# Antibody Fv design against ribonuclease P protein

Target, the ribonuclease P protein component from Magnetococcales: MQRDASFPRSSRILDGAEFKLVTSSGRKLGGRFFLLFARQVPLERSRLGITVSRKVGNAVVRNRIKRHLREFFRRQRPLLQRGYDWVVIARPQAGGAVAAGLQQDLVKLFAGFVHRD

Starting Fv: VH: EVQLVESGPALVKPTQTLTLTCSFSGFSLSTDDNWISWIRQPPGKALEWLALIDISDYLNYITYSSSLKTRLTISKDTSKSQVVLTMTNMDPVDTATYYCARKYQPPYEWDQGFDLWGRGTLVTVSS VL: QPVLTQPPSASGTPGQRVTISCSGSSSIIGRSDISWYQQVPGTAPKLLIYGNNKRPSGVPDRFSGSKSATSASLAISGLQSEDEADYYCAAPDGRRGNEYVFGGGTKLTVL

Here is the predicted structure of the unmutated complex.
């Protein structure tokens, strides 16, 4: 059973105050299409928050980008270091990007957080 | 041409609120690679970082010095290319030159520090 | 204790190499990129080094930076009279990377 790649509610940042804590105190990395904020938290927990502003596009475009982000994190979560809250913010130019470009950007942004010996 | 210009009062009385404006030009507002910070320097003393804000038109990322957080508010008006700092309950120890500075952070890199500074504006707090 | 500690002064003669240190905990210096600033008296600071060892355009290559787990260094080779200034190190808070802290500054005198 491939349950390790799921994206449960416990892996999501749902509270606005928690989003602001990550963006105000976490390390920032910028990509071509996304911003990544990473805040170290107690071990045994890693969560993802997503923000896609109206400047990215209409609701269809924004939801497509949110689905790409959730799918990326669901697949990558077993490979990532534990003990981080991440917030990913889509830049306006993400709305015009093809899926492969979005994927490549996320791979580069998260590269430093992949688990290594 | 990329520029930062600070403006505000030269003299403030104790307990008053200081308002400083940073006018910026020559940056793209559609990217989030550029950030504005306020940094002060009391006469003959070290630099002290105060606050940071992004200047994009789609984010509102703000960070304050922990020691001064309760006295500081930073905001932006991207239509006017301005960042505003307010500092409440001014005291003579707050006498300093106040700088606005840009932080630049290109993709996939950590930030490049404060690569562009205004001339600064001296604020004297005395009765 | 200051988060970033610099010697209050340094000196050298033209042509010499001078090193200015910036000390701190490994949670700050070991985990954060260090930047260095030059301030000629009466002027705004100017970025000399970012990313521990990188020079922005227009900064001469006689300025160099290096870093270990608890210390960063600015080196000035071929010292010149115009290098007489105050020098500051700076880093984001090593736990979060969002707040900035400056060192206390080093006054460099050129004979």
């Amino acid at each position: 059973m491939q349950r390790d790649a799921s994206f449960p509610r416990s892996s999501r940042i749902l509270d606005g105050a928690e989003f602001k804590l990550v963006t105000s105190s976490g390390r920032k990395l910028g990509g071509r299409f996304f911003l990544l904020f990473a805040r170290q938290v107690p071990l045994e927990r890693s969560r993802l928050g997503i923000t896609v502003s109206r400047k990215v596009g209409n609701a269809v475009v924004r939801n497509r980008i949110k689905r790409h982000l959730r799918e990326f994190f669901r697949r990558q979560r077993p490979l990532l270091q534990r003990g981080y809250d991440w917030v990913v913010i889509a830049r306006p130019q993400a709305g015009g990007a093809v899926a492969a470009g979005l994927q490549q950007d996320l791979v580069k942004l998260f590269a430093g957080f992949v688990h290594r010996d | 041409e990329v520029q930062l210009v600070e403006s505000g009062p030269a003299l403030v009385k104790p307990t008053q609120t200081l308002t400083l404006t940073c006018s910026f030009s020559g940056f793209s507002l559609s990217t989030d690679d550029n950030w504005i910070s306020w940094i002060r320097q009391p006469p003959g003393k070290a630099l002290e970082w105060l606050a940071l804000i992004d200047i994009s038109d789609y984010l509102n990322y703000i960070t304050y010095s922990s020691s001064l957080k309760t006295r500081l508010t930073i905001s932006k008006d991207t239509s006017k290319s301005q960042v505003v700092l307010t500092m409440t309950n001014m005291d003579p120890v707050d006498t300093a030159t106040y700088y606005c500075a840009r932080k630049y952070q290109p993709p996939y890199e950590w930030d490049q520090g404060f690569d562009l500074w205004g001339r600064g504006t001296l604020v004297t707090v005395s009765s | 204790q200051p988060v970033l500690t610099q010697p209050p002064s340094a000196s050298g003669t033209p042509g010499q190499r001078v090193t200015i240190s910036c000390s701190g905990s490994s949670s700050i210096i070991g985990r954060s990129d260090i930047s260095w600033y030059q301030q000629v008296p009466g002027t705004a600071p100017k970025l000399l080094i970012y990313g521990n060892n990188k020079r922005p355009s227009g900064v001469p290559d006689r300025f160099s930076g290096s870093k270990s787990a608890t210390s960063a260094s600015l080196a000035i080779s071929g010292l010149q009279s115009e290098d007489e200034a105050d020098y500051y190190c700076a880093a984001p808070d090593g736990r979060r990377g969002n707040e900035y802290v400056f060192g206390g500054g080093t006054k460099l005198t050129v004979l």

The site centers on the target's Arg27–Gly30 strand, flanked by loop residues such as Lys55 and Arg91 and by helices carrying Thr23–Ser25 and Asp105, Lys108 and Leu109.

Binder residues are marked HC (heavy chain) or LC (light chain) and numbered sequentially along each chain; unmarked residues belong to the target. All structures and binding effects here are computed, not measured. Each trial modifies the best design so far, the incumbent, and is compared with it.

## Trial 1: HC Ser30 and HC Trp110

Phenylalanine goes in place of HC Ser30 (CDR-H1), which grazes Gln93, and tyrosine in place of HC Trp110 (CDR-H3), which lies against Arg27, Lys28 and Leu29. Predicted binding is essentially unchanged, so the incumbent stays. The phenylalanine finds no lasting contact. The tyrosine still covers Arg27 and Leu29, suggesting that a smaller aromatic ring suffices.

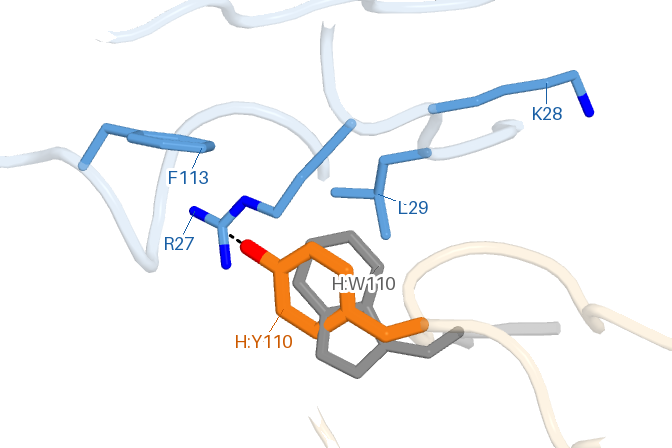
Tyrosine (new, orange) in place of HC Trp110 (old, gray), beside target Arg27, Lys28, Leu29 and Phe113 (blue). The close-ups each come from a single predicted structure, whose polar contacts are dashed; the text goes by what most predictions agree on, which may be fewer bonds.

## Trial 2: LC Asn98

Threonine is tried in place of LC Asn98 (CDR-L3), which rests on Ser24 and Ser25 and hydrogen-bonds to the Gly26 backbone. The predicted effect is neutral, and asparagine is retained. Threonine only brushes these residues, so the original contacts seem to contribute little at this stage.

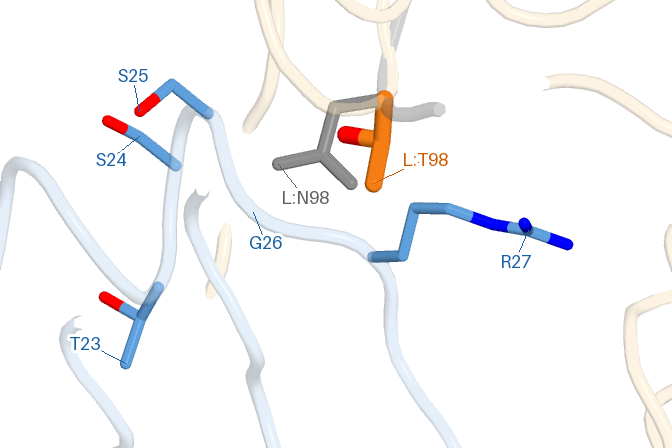
Threonine in place of LC Asn98, near target Thr23–Arg27.

## Trial 3: HC Tyr108

Asparagine goes in place of HC Tyr108 (CDR-H3). The tyrosine pairs backbone to backbone with Gly30, hydrogen-bonds to Asp105, and nestles against Gly31, Lys108 and Leu109. The substitution is computed to be unfavorable and is dropped. No reliable pose emerges; a short amide probably cannot bridge strand and helix as the ring does.

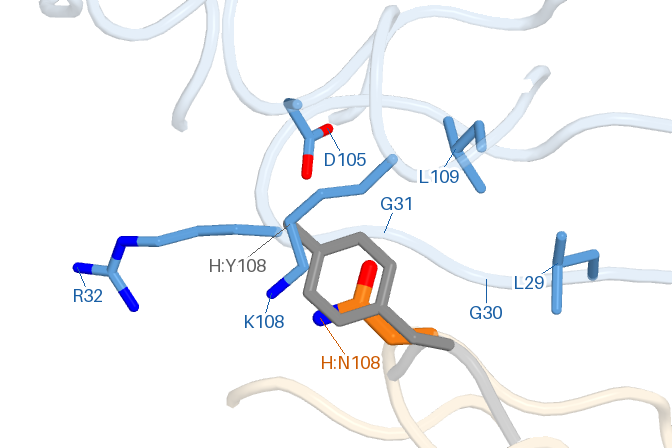
Asparagine in place of HC Tyr108, with target Gly30, Asp105, Lys108 and Leu109.

## Trial 4: HC Asp32 and HC Asp33

This trial puts valine in place of HC Asp32 and glutamate in place of HC Asp33. Both CDR-H1 aspartates form salt bridges with Arg91, and HC Asp32 also touches Leu35. Predicted binding is about unchanged, and neither is kept. Valine only skims Arg91, but glutamate maintains a salt bridge, which may be enough. HC Asp57 also gains a backbone hydrogen bond with Lys55.

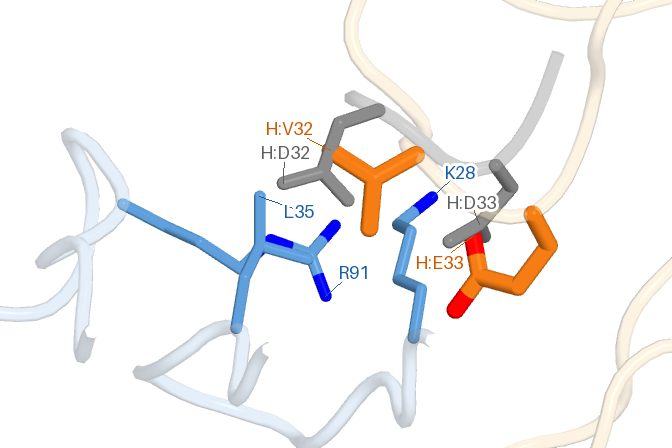
Valine and glutamate in place of HC Asp32 and HC Asp33, with target Lys28, Leu35 and Arg91.

## Trial 5: HC Asp32

Leucine alone goes in place of HC Asp32, the neighbor of Leu35 and Arg91. Predicted binding is greatly reduced, and aspartate stays. The pose becomes uncertain. Lost charge is an incomplete explanation, since valine was tolerated; leucine may be too bulky, or the earlier glutamate may have compensated.

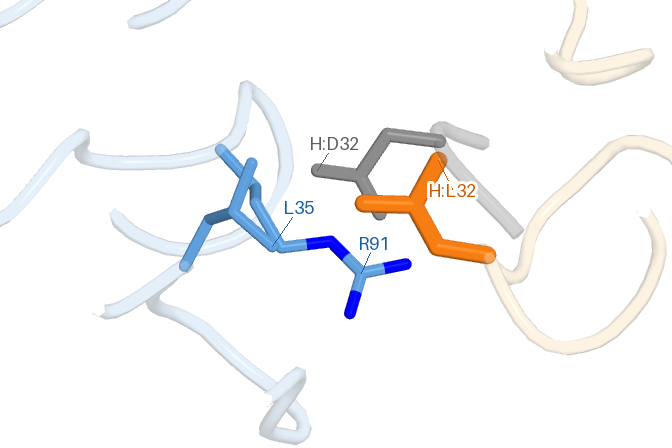
Leucine in place of HC Asp32, beside target Leu35 and Arg91.

## Trial 6: HC Tyr58 and LC Arg96

Lysine goes in place of HC Tyr58 (CDR-H2), which leans on Lys55, Arg91 and Pro92, and valine in place of LC Arg96 (CDR-L3), which skims Ser25 and Arg39. The predicted effect is negative; both are discarded. The complex cannot be placed with confidence. Trading a ring for a positive charge among basic residues is a plausible cause, though untested alone.

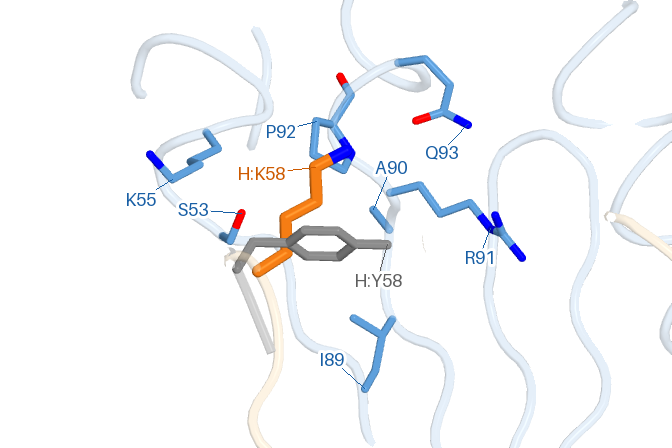
Lysine in place of HC Tyr58, overlaid on the earlier pose near target Lys55, Arg91 and Pro92.

## Trial 7: HC Tyr61

Asparagine goes in place of HC Tyr61 (CDR-H2), which sits against Thr23 and Phe37. Predicted binding is improved, making this the incumbent. The asparagine has no persistent target contact, while LC Arg31 gains a hydrogen bond to Gln40. Removing the ring may let the Fv settle better, but the local contacts do not explain the gain.

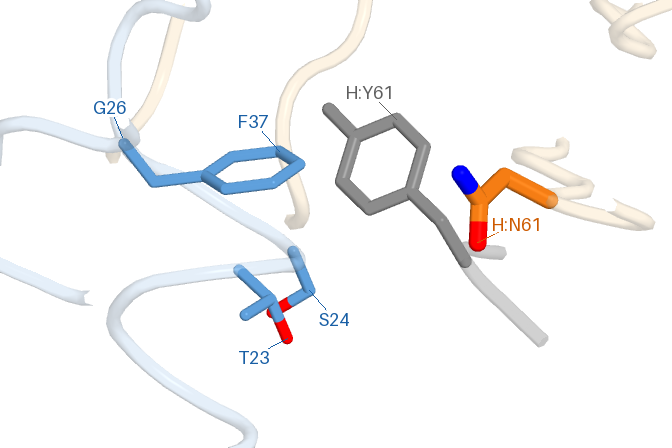
Asparagine in place of HC Tyr61, near target Thr23 and Phe37.

## Trial 8: HC Trp35 and LC Ser32

Glutamate goes in place of HC Trp35 (CDR-H1), which lies against Lys28, and threonine in place of LC Ser32 (CDR-L1), which has no stable contact. The pair is computed to be favorable and joins the incumbent. Glutamate forms a salt bridge with Lys28, while threonine grazes Arg27. Elsewhere, HC Tyr58 reaches Leu35 and HC Asn61 hydrogen-bonds to the Thr23 backbone. Charge pairing is an attractive explanation, but neither substitution is isolated.

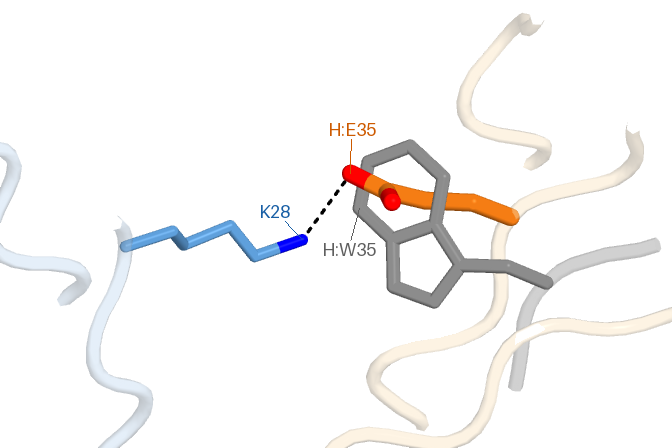
Glutamate in place of HC Trp35, beside target Lys28.

## Trial 9: HC Ser30 and HC Tyr108

Asparagine goes in place of HC Ser30, now brushing Pro92 and Gln93, and arginine in place of HC Tyr108, still lodged between Gly30 and the Asp105 helix. The predicted effect is strongly negative, and the incumbent stands. No dependable pose is found. Arginine loses the ring and could repel Lys108, although the asparagine may share responsibility.

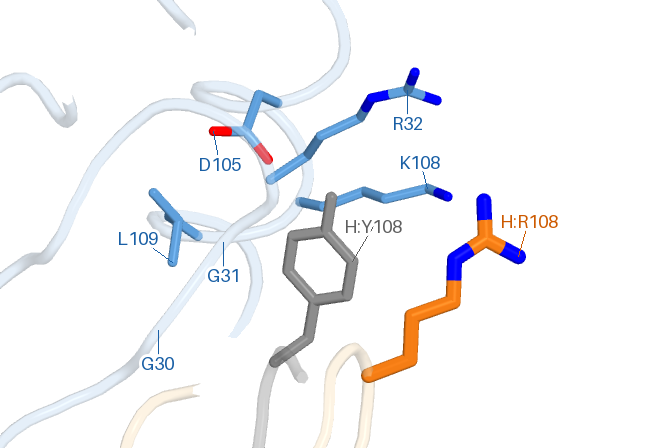
Arginine in place of HC Tyr108, overlaid on the earlier pose near target Gly30, Asp105 and Lys108.

## Trial 10: HC Gln105 and LC Asn98

Leucine goes in place of HC Gln105 (CDR-H3), which hydrogen-bonds to the Lys28 backbone, and aspartate in place of LC Asn98, now bonded to the Ser24 and Gly26 backbones. Predicted binding is reduced, so both amides remain. Leucine merely rests on Lys28 and Leu29, aspartate only grazes Lys20 and Ser24, and HC Asp57 leaves Lys55. Neither new side chain donates hydrogen bonds, which may explain the decline.

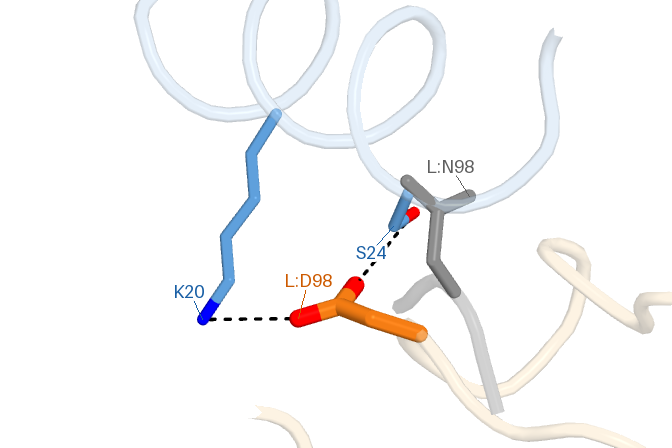
Aspartate in place of LC Asn98 near target Lys20 and Ser24, with the old binder overlaid on the new pose.

## Trial 11: HC Tyr108

Tryptophan is tried in place of HC Tyr108, the hydrogen-bond partner of Gly30 and Asp105. This is computed to be unfavorable, and tyrosine stays. Tryptophan preserves the backbone pairing and the packing but loses the bond to Asp105. Although HC Asp33 and HC Leu59 gain contacts, these apparently cannot make up for the missing hydroxyl.

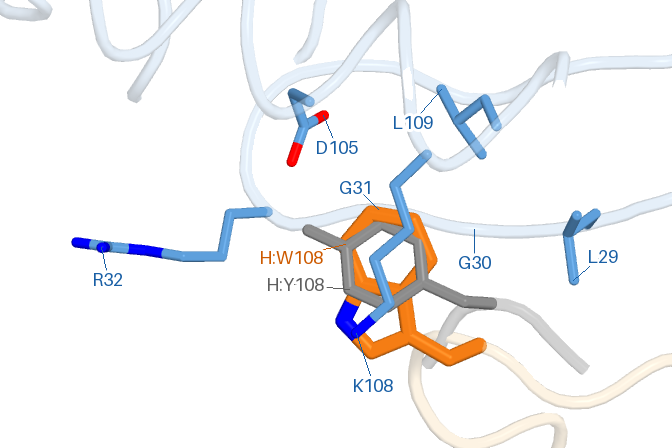
Tryptophan in place of HC Tyr108, with target Gly30, Asp105, Lys108 and Leu109.

## Trial 12: HC Glu109 and LC Asn98

Serine goes in place of HC Glu109 (CDR-H3), which brushes Lys28 and Leu29, and glutamine in place of LC Asn98, bonded to the Ser24 and Gly26 backbones. The predicted effect is positive, and both enter the incumbent. Serine just grazes Leu29. Glutamine hydrogen-bonds to the Thr23 and Gly26 backbones and rests on Ser24. Its longer reach may suit this helix end, though the serine could also contribute.

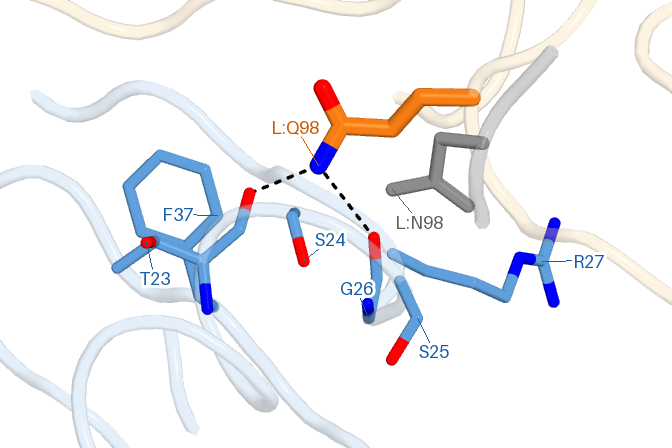
Glutamine in place of LC Asn98, beside target Thr23, Ser24 and Gly26.

## Trial 13: HC Asp33 and HC Trp110

Serine goes in place of HC Asp33, now without a regular partner, and phenylalanine in place of HC Trp110, which covers Arg27–Leu29 and Phe113. Predicted binding is effectively unchanged; neither is adopted. Serine hydrogen-bonds to Lys28, and phenylalanine covers the same residues as tryptophan, again suggesting that different aromatic rings can serve.

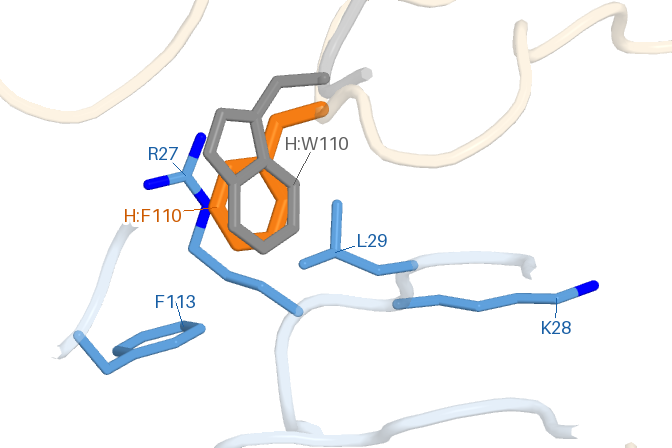
Phenylalanine in place of HC Trp110, against target Arg27–Leu29 and Phe113.

## Trial 14: HC Tyr58 and HC Trp110

Valine goes in place of HC Tyr58, which contacts Leu35, Arg91 and Pro92 and hydrogen-bonds to Arg91. Glutamate goes in place of HC Trp110, on the Arg27–Leu29 and Phe113 patch. The combination is computed to be highly unfavorable and is rejected. Valine keeps the packing without the hydrogen bond, while glutamate only skims Leu29. HC Asp57, HC Tyr108 and LC Gln98 also lose contacts. Removing both rings probably loosens the whole interface, but their shares cannot be separated.

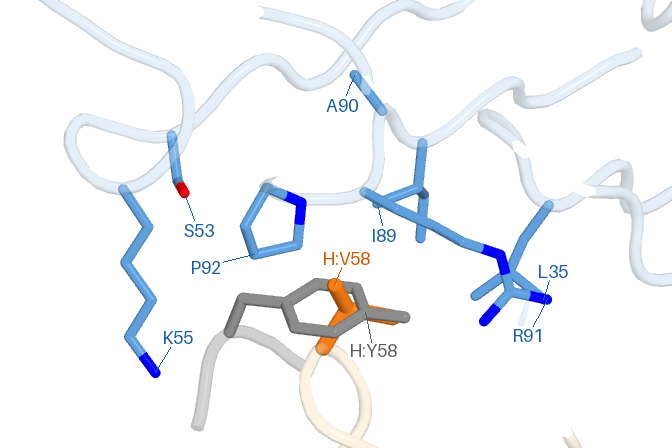
Valine in place of HC Tyr58, near target Leu35, Arg91 and Pro92.

## Final design and target preferences

The best design, from trial 12: VH: EVQLVESGPALVKPTQTLTLTCSFSGFSLSTDDNEISWIRQPPGKALEWLALIDISDYLNNITYSSSLKTRLTISKDTSKSQVVLTMTNMDPVDTATYYCARKYQPPYSWDQGFDLWGRGTLVTVSS VL: QPVLTQPPSASGTPGQRVTISCSGSSSIIGRTDISWYQQVPGTAPKLLIYGNNKRPSGVPDRFSGSKSATSASLAISGLQSEDEADYYCAAPDGRRGQEYVFGGGTKLTVL

It carries HC Glu35, HC Asn61, HC Ser109, LC Thr32 and LC Gln98. Its modelled interface is confident, and predicted binding is greatly improved over the start.

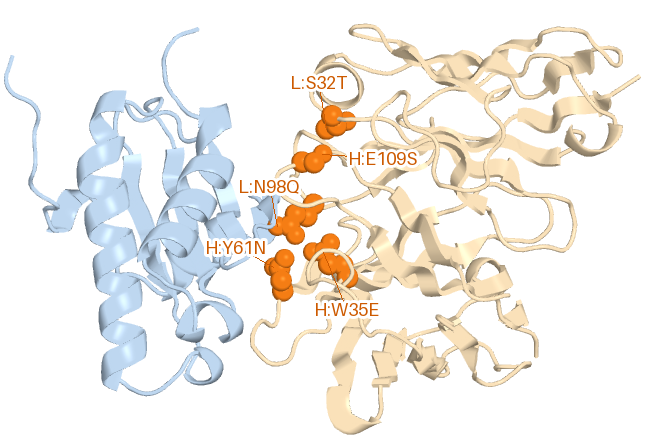
The final complex, with target pale blue, binder pale orange and substituted side chains as orange spheres.

The predictions favor aromatic anchors surrounded by specific polar contacts. HC 108 wants tyrosine, which packs between strand and helix and bonds to Asp105. HC 110 accepts tryptophan, tyrosine or phenylalanine over the Arg27–Leu29 strand, and HC 58 is best left as tyrosine against Arg91 and Pro92. In the best design, HC Glu35 and HC Asp54 pair with Lys28, glutamines at HC 105 and LC 98 bond to exposed backbone, and HC 61 does better as a small amide than as tyrosine.

The predictions argue against leucine at HC 32, asparagine or tryptophan at HC 108 and, on evidence from paired substitutions, positive charges at HC 58 or HC 108. Acidic residues are no general answer to this basic surface: variants with them at HC 110 or LC 98, in place of packing or backbone hydrogen bonds, have reduced predicted binding.